# Substitutions in a minibinder against PilP

The target was the type IV pilus biogenesis protein PilP from Roseobacteraceae.

Target sequence: MTSKTPPHVAAQATQSGVLQNRARLTLIGVMGSQKAPRALLMTSSGRTLRVELGDRTPSGKVVAIDAHSIVLNGGQGATRLSMPN

Starting binder: MSEDDFQQRVENFAPFLRWYMREAAKAGSRARVRRLRRIVEDAYAEELREILEEGGREAMERAHRELMEKFRHSPSEQRVLRETFEAFLASQ

This is the structural model for those sequences.
């Protein structure tokens, strides 16, 4: 009649999901012309995102791209990510 | 394409290659190294294509030469640059 999913499996899934629900973005490259700059970002899982001005990311909307950094505007305000040296 | 724009593109690509080498050294598997390398290769081909479109073949070849010189003591980066450049030319 009803599902027979064990309770401890559900509890483990809930605990795991809460503790690992954060992604960090790393700026790995800036490309393109000064008029049409693009950036490559990488998540902690290794997935890449290719973004331009106005694109949305998990960390916010892209509001600026310069030679060494990107600015993302999210719910907690603006965050600048810089290229590592 | 202006000279300033050309130089900015070349200068921006060097840290990207350095990033690749650092991440490849930390990678725990061949599959991850291959994914990292493909990311760099695709980005280089994209830059070469745009430089070719905006500045012609001479500008595109100059960008490649300048990057090869910048990495003259770095055989692994030079190999990525050379192999990508050769594949790009074959596809044009």

All structures and binding outcomes described here were computed, and none was measured in an experiment.

## Polar contacts of helices 1 and 2

Trial 1 changed the starting binder, the initial working design, by D to T at position 4, R to Y at position 32 and D to Y at position 42. D4 in helix 1 grazed target Q34, while the other two, in helix 2, had no stable target contacts. Modeling suggested a large loss of affinity. No reliable pose emerged, and the sparse original contacts did not explain why.

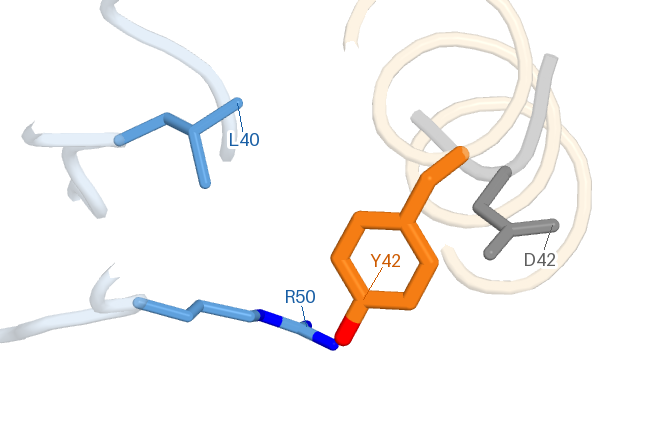
D to Y at position 42 near target L40 and R50, with the old side chain gray, the new one orange and target residues blue. Dashes in these pictures mark polar contacts in a single prediction; a bond that most other predictions lack is treated as absent in the text.

Trial 2 substituted E to V at position 50, where the glutamate formed a salt bridge with target R38. The variant was predicted to bind far less strongly than the working design. It could not be placed reliably, probably because valine cannot pair with arginine's positive charge.

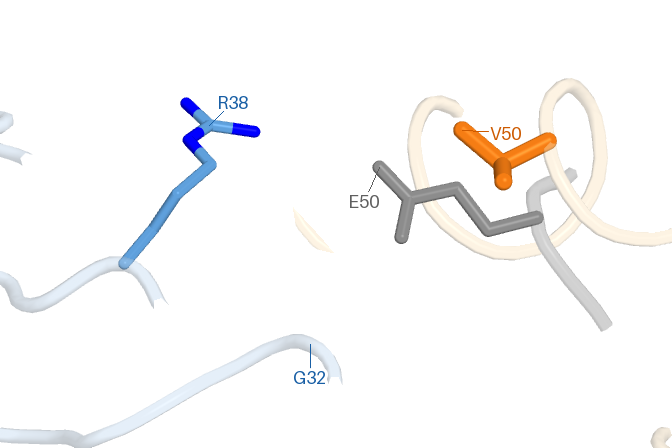
E to V at position 50, with target G32 and R38.

Trial 3 combined R to K at position 9, R to M at position 22 and R to K at position 32. R9 lay against target G32 and S33, R22 brushed target P84 and N85, and R32 had no regular partner. With these applied, predicted binding was greatly reduced. The pose was uncertain, and no single substitution could be blamed.

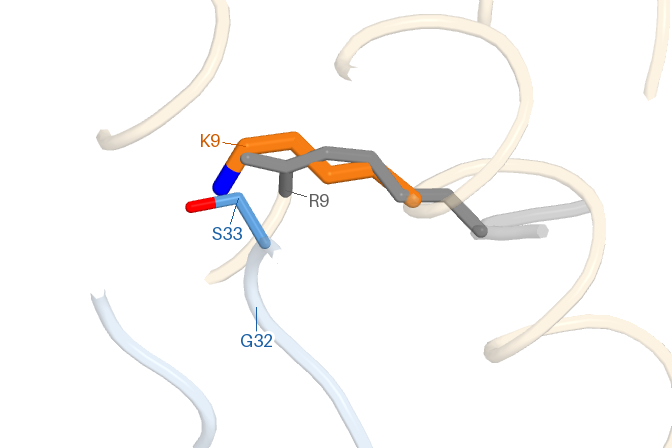
R to K at position 9, with target G32 and S33.

Trial 4 made D to N at position 5, R to L at position 9 and E to K at position 50. D5 touched target S33 and hydrogen-bonded to the Q34 backbone, R9 met the same loop, and E50 paired with target R38. Computed affinity stood far below that of the working design. No dependable pose resulted; repulsion between lysine and target R38 may have contributed.

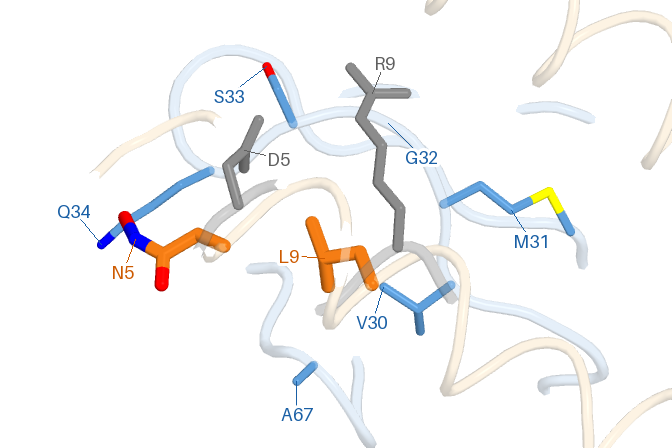
R to L at position 9 and D to N at position 5, with target G32, S33 and Q34.

Trial 5 substituted N to I at position 12, which rested on target V30. The prediction was a much poorer binder, with no well-defined pose. Although the neighboring valine is hydrophobic, branched isoleucine may have fitted this site less well than polar asparagine.

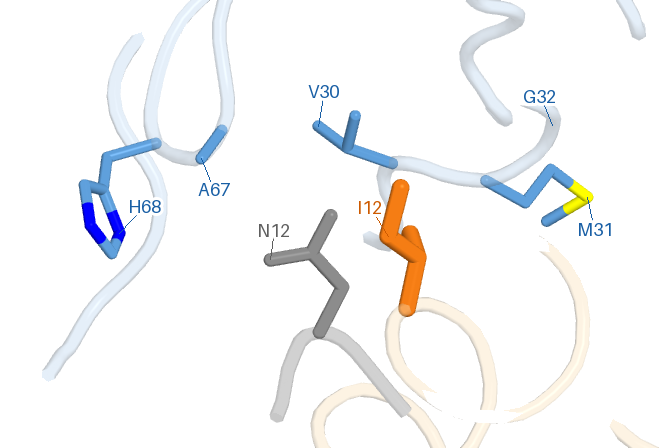
N to I at position 12, with target V30, M31 and A67.

## The target's strands and their margins

Trial 6 made Q to T at position 8, N to T at position 12 and I to E at position 39. The original residues hydrogen-bonded to target Q34, touched target V30 and leaned on target T48, respectively. Modeling suggested that the binder lost much of its affinity. Its placement was unresolved; a charge at a packing site was one possible cause.

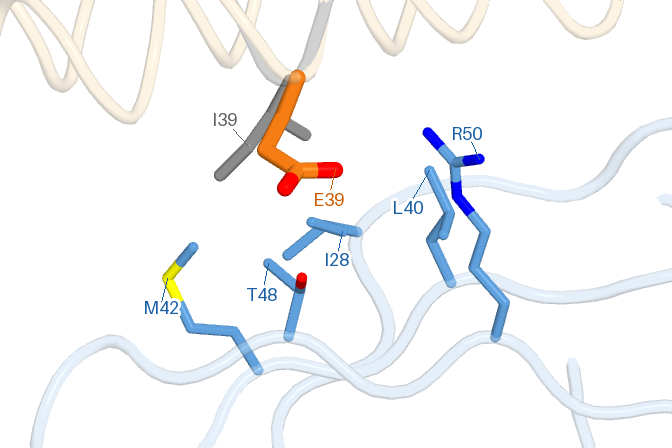
I to E at position 39, overlaid on the earlier pose, with target M42, T48 and R50.

Trial 7 combined F to Y at position 16, E to V at position 47 and E to R at position 50. F16 covered target I28, G29, M31 and L40. E47 touched target M31, hydrogen-bonded to the G32 backbone and, like E50, paired with target R38. The variant seemed, in the model, to bind far more weakly. No credible pose remained, plausibly in part because target R38 lost acidic partners.

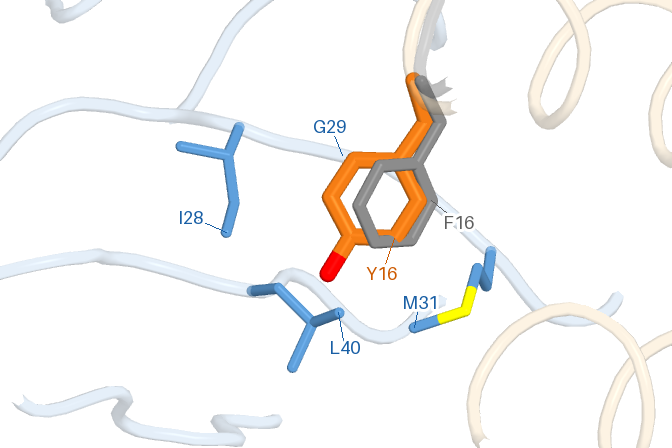
F to Y at position 16, overlaid on the earlier pose, with target I28, G29, M31 and L40.

Trial 8 made only E to R at position 47, the partner of target M31, G32 and R38. With this applied, binding was expected to fall sharply. Arginine still touched target M31, but hydrogen-bonded to the V30 backbone instead of G32 and formed no salt bridge. Binder Q8 shifted its packing from target Q34 to A67, and binder F16 left target G29. A positive charge near target R38 probably disturbed the fit.

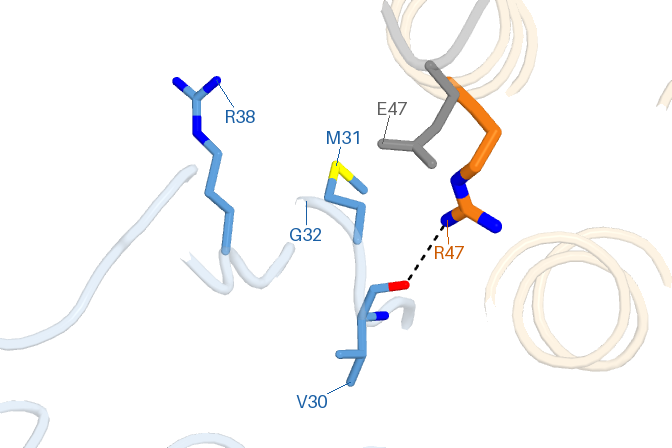
E to R at position 47, with target V30, M31, G32 and R38.

Trial 9 introduced R to T at position 9, P to M at position 15 and A to M at position 43. R9 contacted target G32 and S33, P15 skimmed target M83, and A43 lightly met target M31 and R50. Predicted affinity fell far below that of the working design. The pose was undetermined; crowding at position 43 or lost loop packing could have contributed.

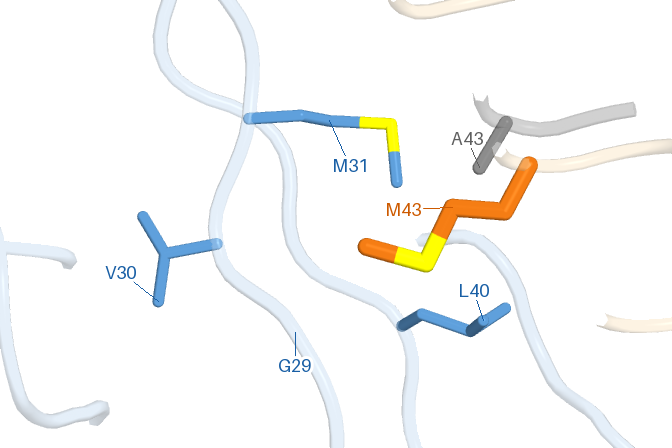
A to M at position 43, with target G29, V30, M31 and L40.

Trial 10 made R to K at position 9, N to D at position 12 and E to F at position 50, replacing partners of the target's G32–S33 loop, V30 and R38. The model indicated a much poorer binder and gave no trustworthy pose. Losing the salt bridge may have sufficed, as trial 2 suggested.

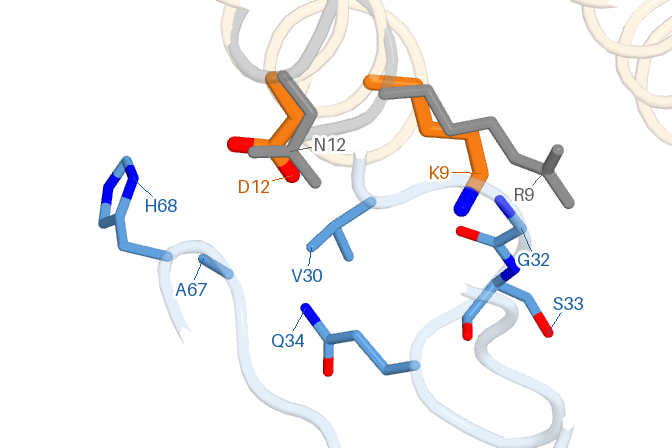
R to K at position 9 and N to D at position 12, overlaid on the earlier pose, with target V30, G32 and S33.

Trial 11 substituted E to D at position 46, which formed salt bridges with target R38 and R50. Modeling suggested that the binder lost affinity. Aspartate packed and paired with target R50 alone, and binder E47 lost contact with target M31. The shorter acid apparently could not reach both arginines. The starting binder remained the working design.

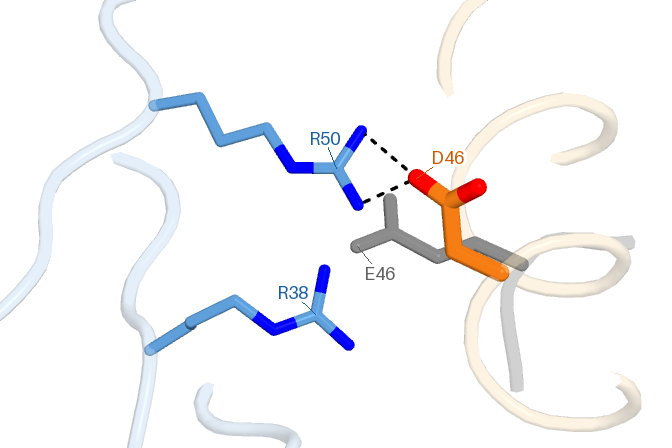
E to D at position 46, with target R38 and R50.

## The binder's scaffold and contact helices

Trial 12 substituted T to I at position 84, a helix 4 site without lasting target contact. The variant was predicted to bind more strongly and became the working design. Isoleucine made no lasting contact either, so the interface did not explain the gain; a better-stabilized binder fold was one possibility.

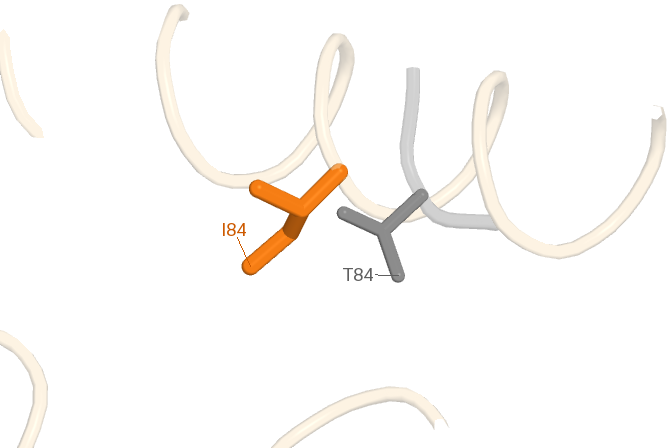
T to I at position 84, with no target residue close enough to draw.

Trial 13 combined R to M at position 9, N to Y at position 12 and E to R at position 47, whose original residues together contacted target V30 through S33 and R38. With these applied, modeled binding was greatly reduced. No clear pose emerged, and the charge reversal, already unfavorable alone, probably contributed.

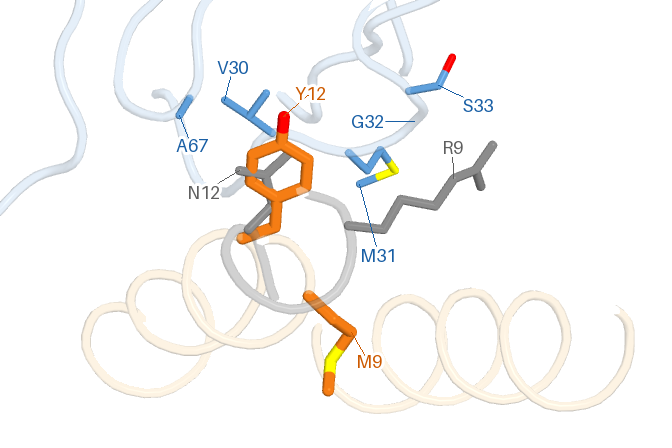
N to Y at position 12 and R to M at position 9, with target V30, G32 and S33.

Trial 14 substituted I to L at position 51, a helix 2 site with no persistent target partner. Computed affinity stood below that of the working design. Leucine also lacked a partner, leaving the loss unexplained by contacts.

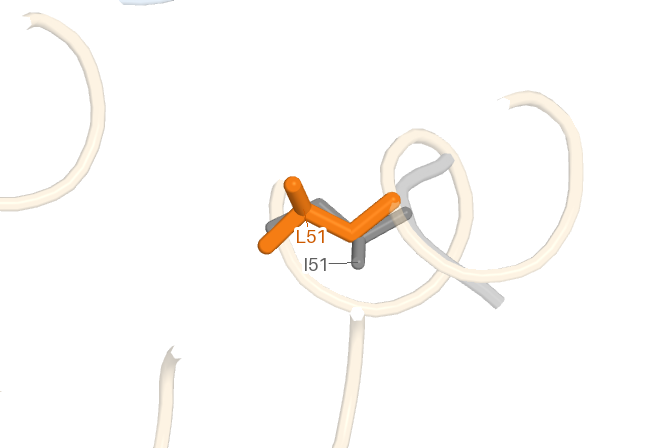
I to L at position 51, with no target residue close enough to draw.

Trial 15 made R to F at position 9, N to S at position 12 and E to Q at position 50, altering partners of the target's G32–S33 loop, V30 and R38. The prediction was a far poorer binder that could not be positioned reliably. Glutamine keeps glutamate's size without its charge, so the missing salt bridge was a plausible factor.

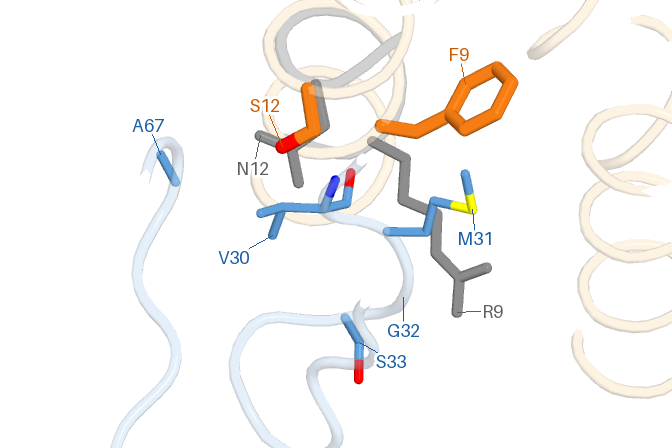
N to S at position 12 and R to F at position 9, with target V30, G32 and S33.

Trial 16 combined D to S at position 4, F to L at position 16 and I to L at position 51. D4 grazed target Q34, F16 now lay on target I28, G29 and L40, and I51 had no target partner. Modeling suggested a gain in affinity, and all three substitutions were carried forward. S4 still grazed target Q34, L16 touched only target L40, and L51 stayed out of contact. Because L51 alone had been unfavorable, the gain presumably involved position 4, position 16 or the combination, though the contacts did not explain it.

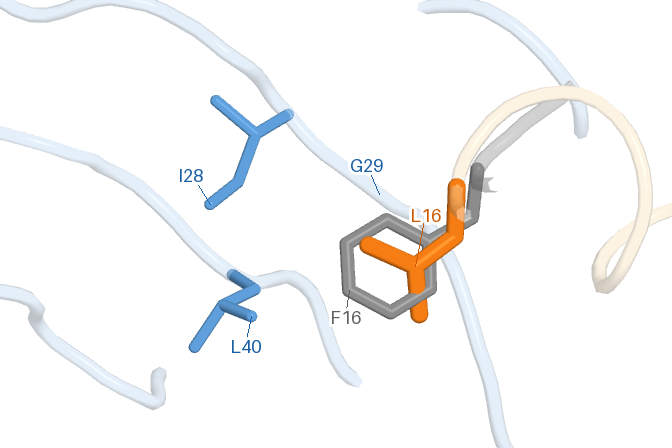
F to L at position 16, with target I28, G29 and L40.

Trial 17 made Q to E at position 7, P to S at position 15, R to Y at position 37 and E to K at position 58. Only P15 touched the target, faintly, at M83. The variant was predicted to bind more strongly and became the working design. S15 kept that faint contact, and the other three made none. Elsewhere, binder Q8 gained packing on target A67 and binder E46 on target M31, while binder R22 lost a hydrogen bond to the target N85 backbone and binder E47 its salt bridge with target R38. Removing proline may have regularized helix 1, but no substitution was tested alone.

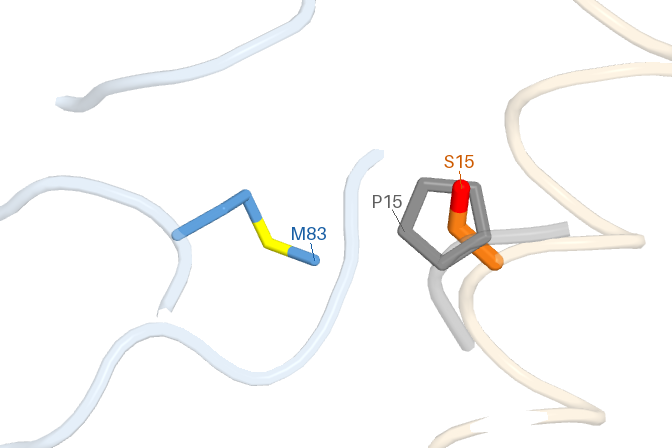
P to S at position 15, with target M83.

Trial 18 combined Q to R at position 8, L to A at position 16, E to I at position 46 and E to R at position 47. Q8 touched target A67, and L16 target I28 and L40. Both glutamates met target M31, with E46 also bridging target R38 and R50 and E47 bonding to the target G32 backbone. With these applied, expected binding dropped steeply. No reliable pose remained, probably reflecting lost charge pairing and hydrophobic packing.

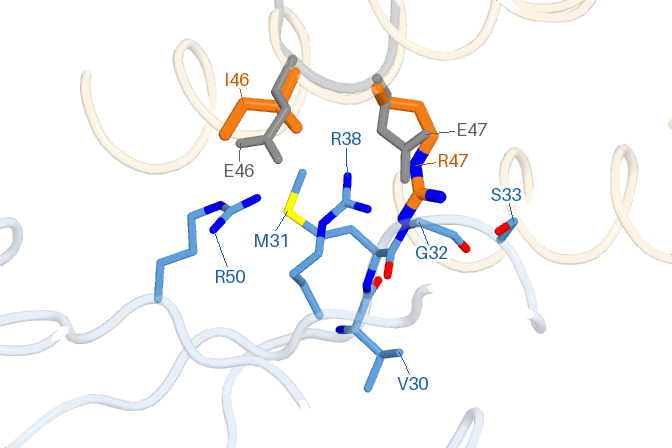
E to I at position 46 and E to R at position 47, overlaid on the earlier pose, with target M31, R38 and R50.

## The interface as a whole

The best design came from trial 17 and was predicted to bind far more strongly than the start, with a confidently modeled interface. It carried the new residues S4, E7, S15, L16, Y37, L51, K58 and I84.

Final binder: MSESDFEQRVENFASLLRWYMREAAKAGSRARVRRLYRIVEDAYAEELRELLEEGGRKAMERAHRELMEKFRHSPSEQRVLREIFEAFLASQ

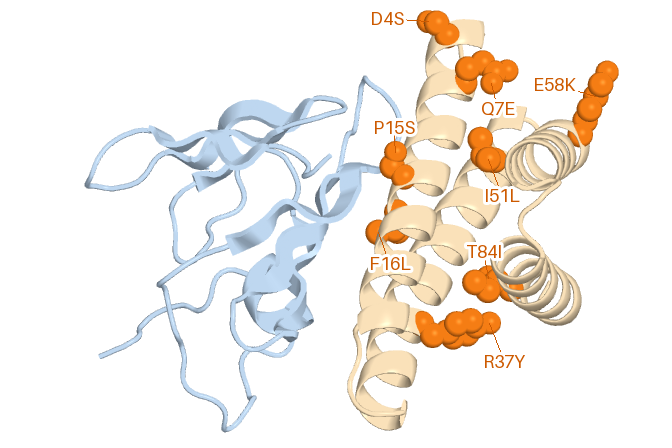
The final complex, with the target pale blue, the binder pale orange and side chains differing from the start as orange spheres.

The predictions favored glutamates at binder positions 46, 47 and 50: E46 to span target R38 and R50, E50 to pair with target R38, and E47 to meet target M31 and the G32 backbone. The preferred design also placed hydrophobic L16, W19, I39 and small A43 against target I28, L40, M42, T48 and M31, with no need for an aromatic ring at position 16. Polar D5, Q8, R9 and N12 lined target V30, the G32–Q34 loop and A67, although of these two groups only N12 was varied alone.

The predictions argued against losing the charge at position 50, reversing it at 47, shortening the acid at 46 or placing isoleucine at 12. They favored keeping these polar contacts while varying position 16, the periphery and the scaffold, where changes could help or harm.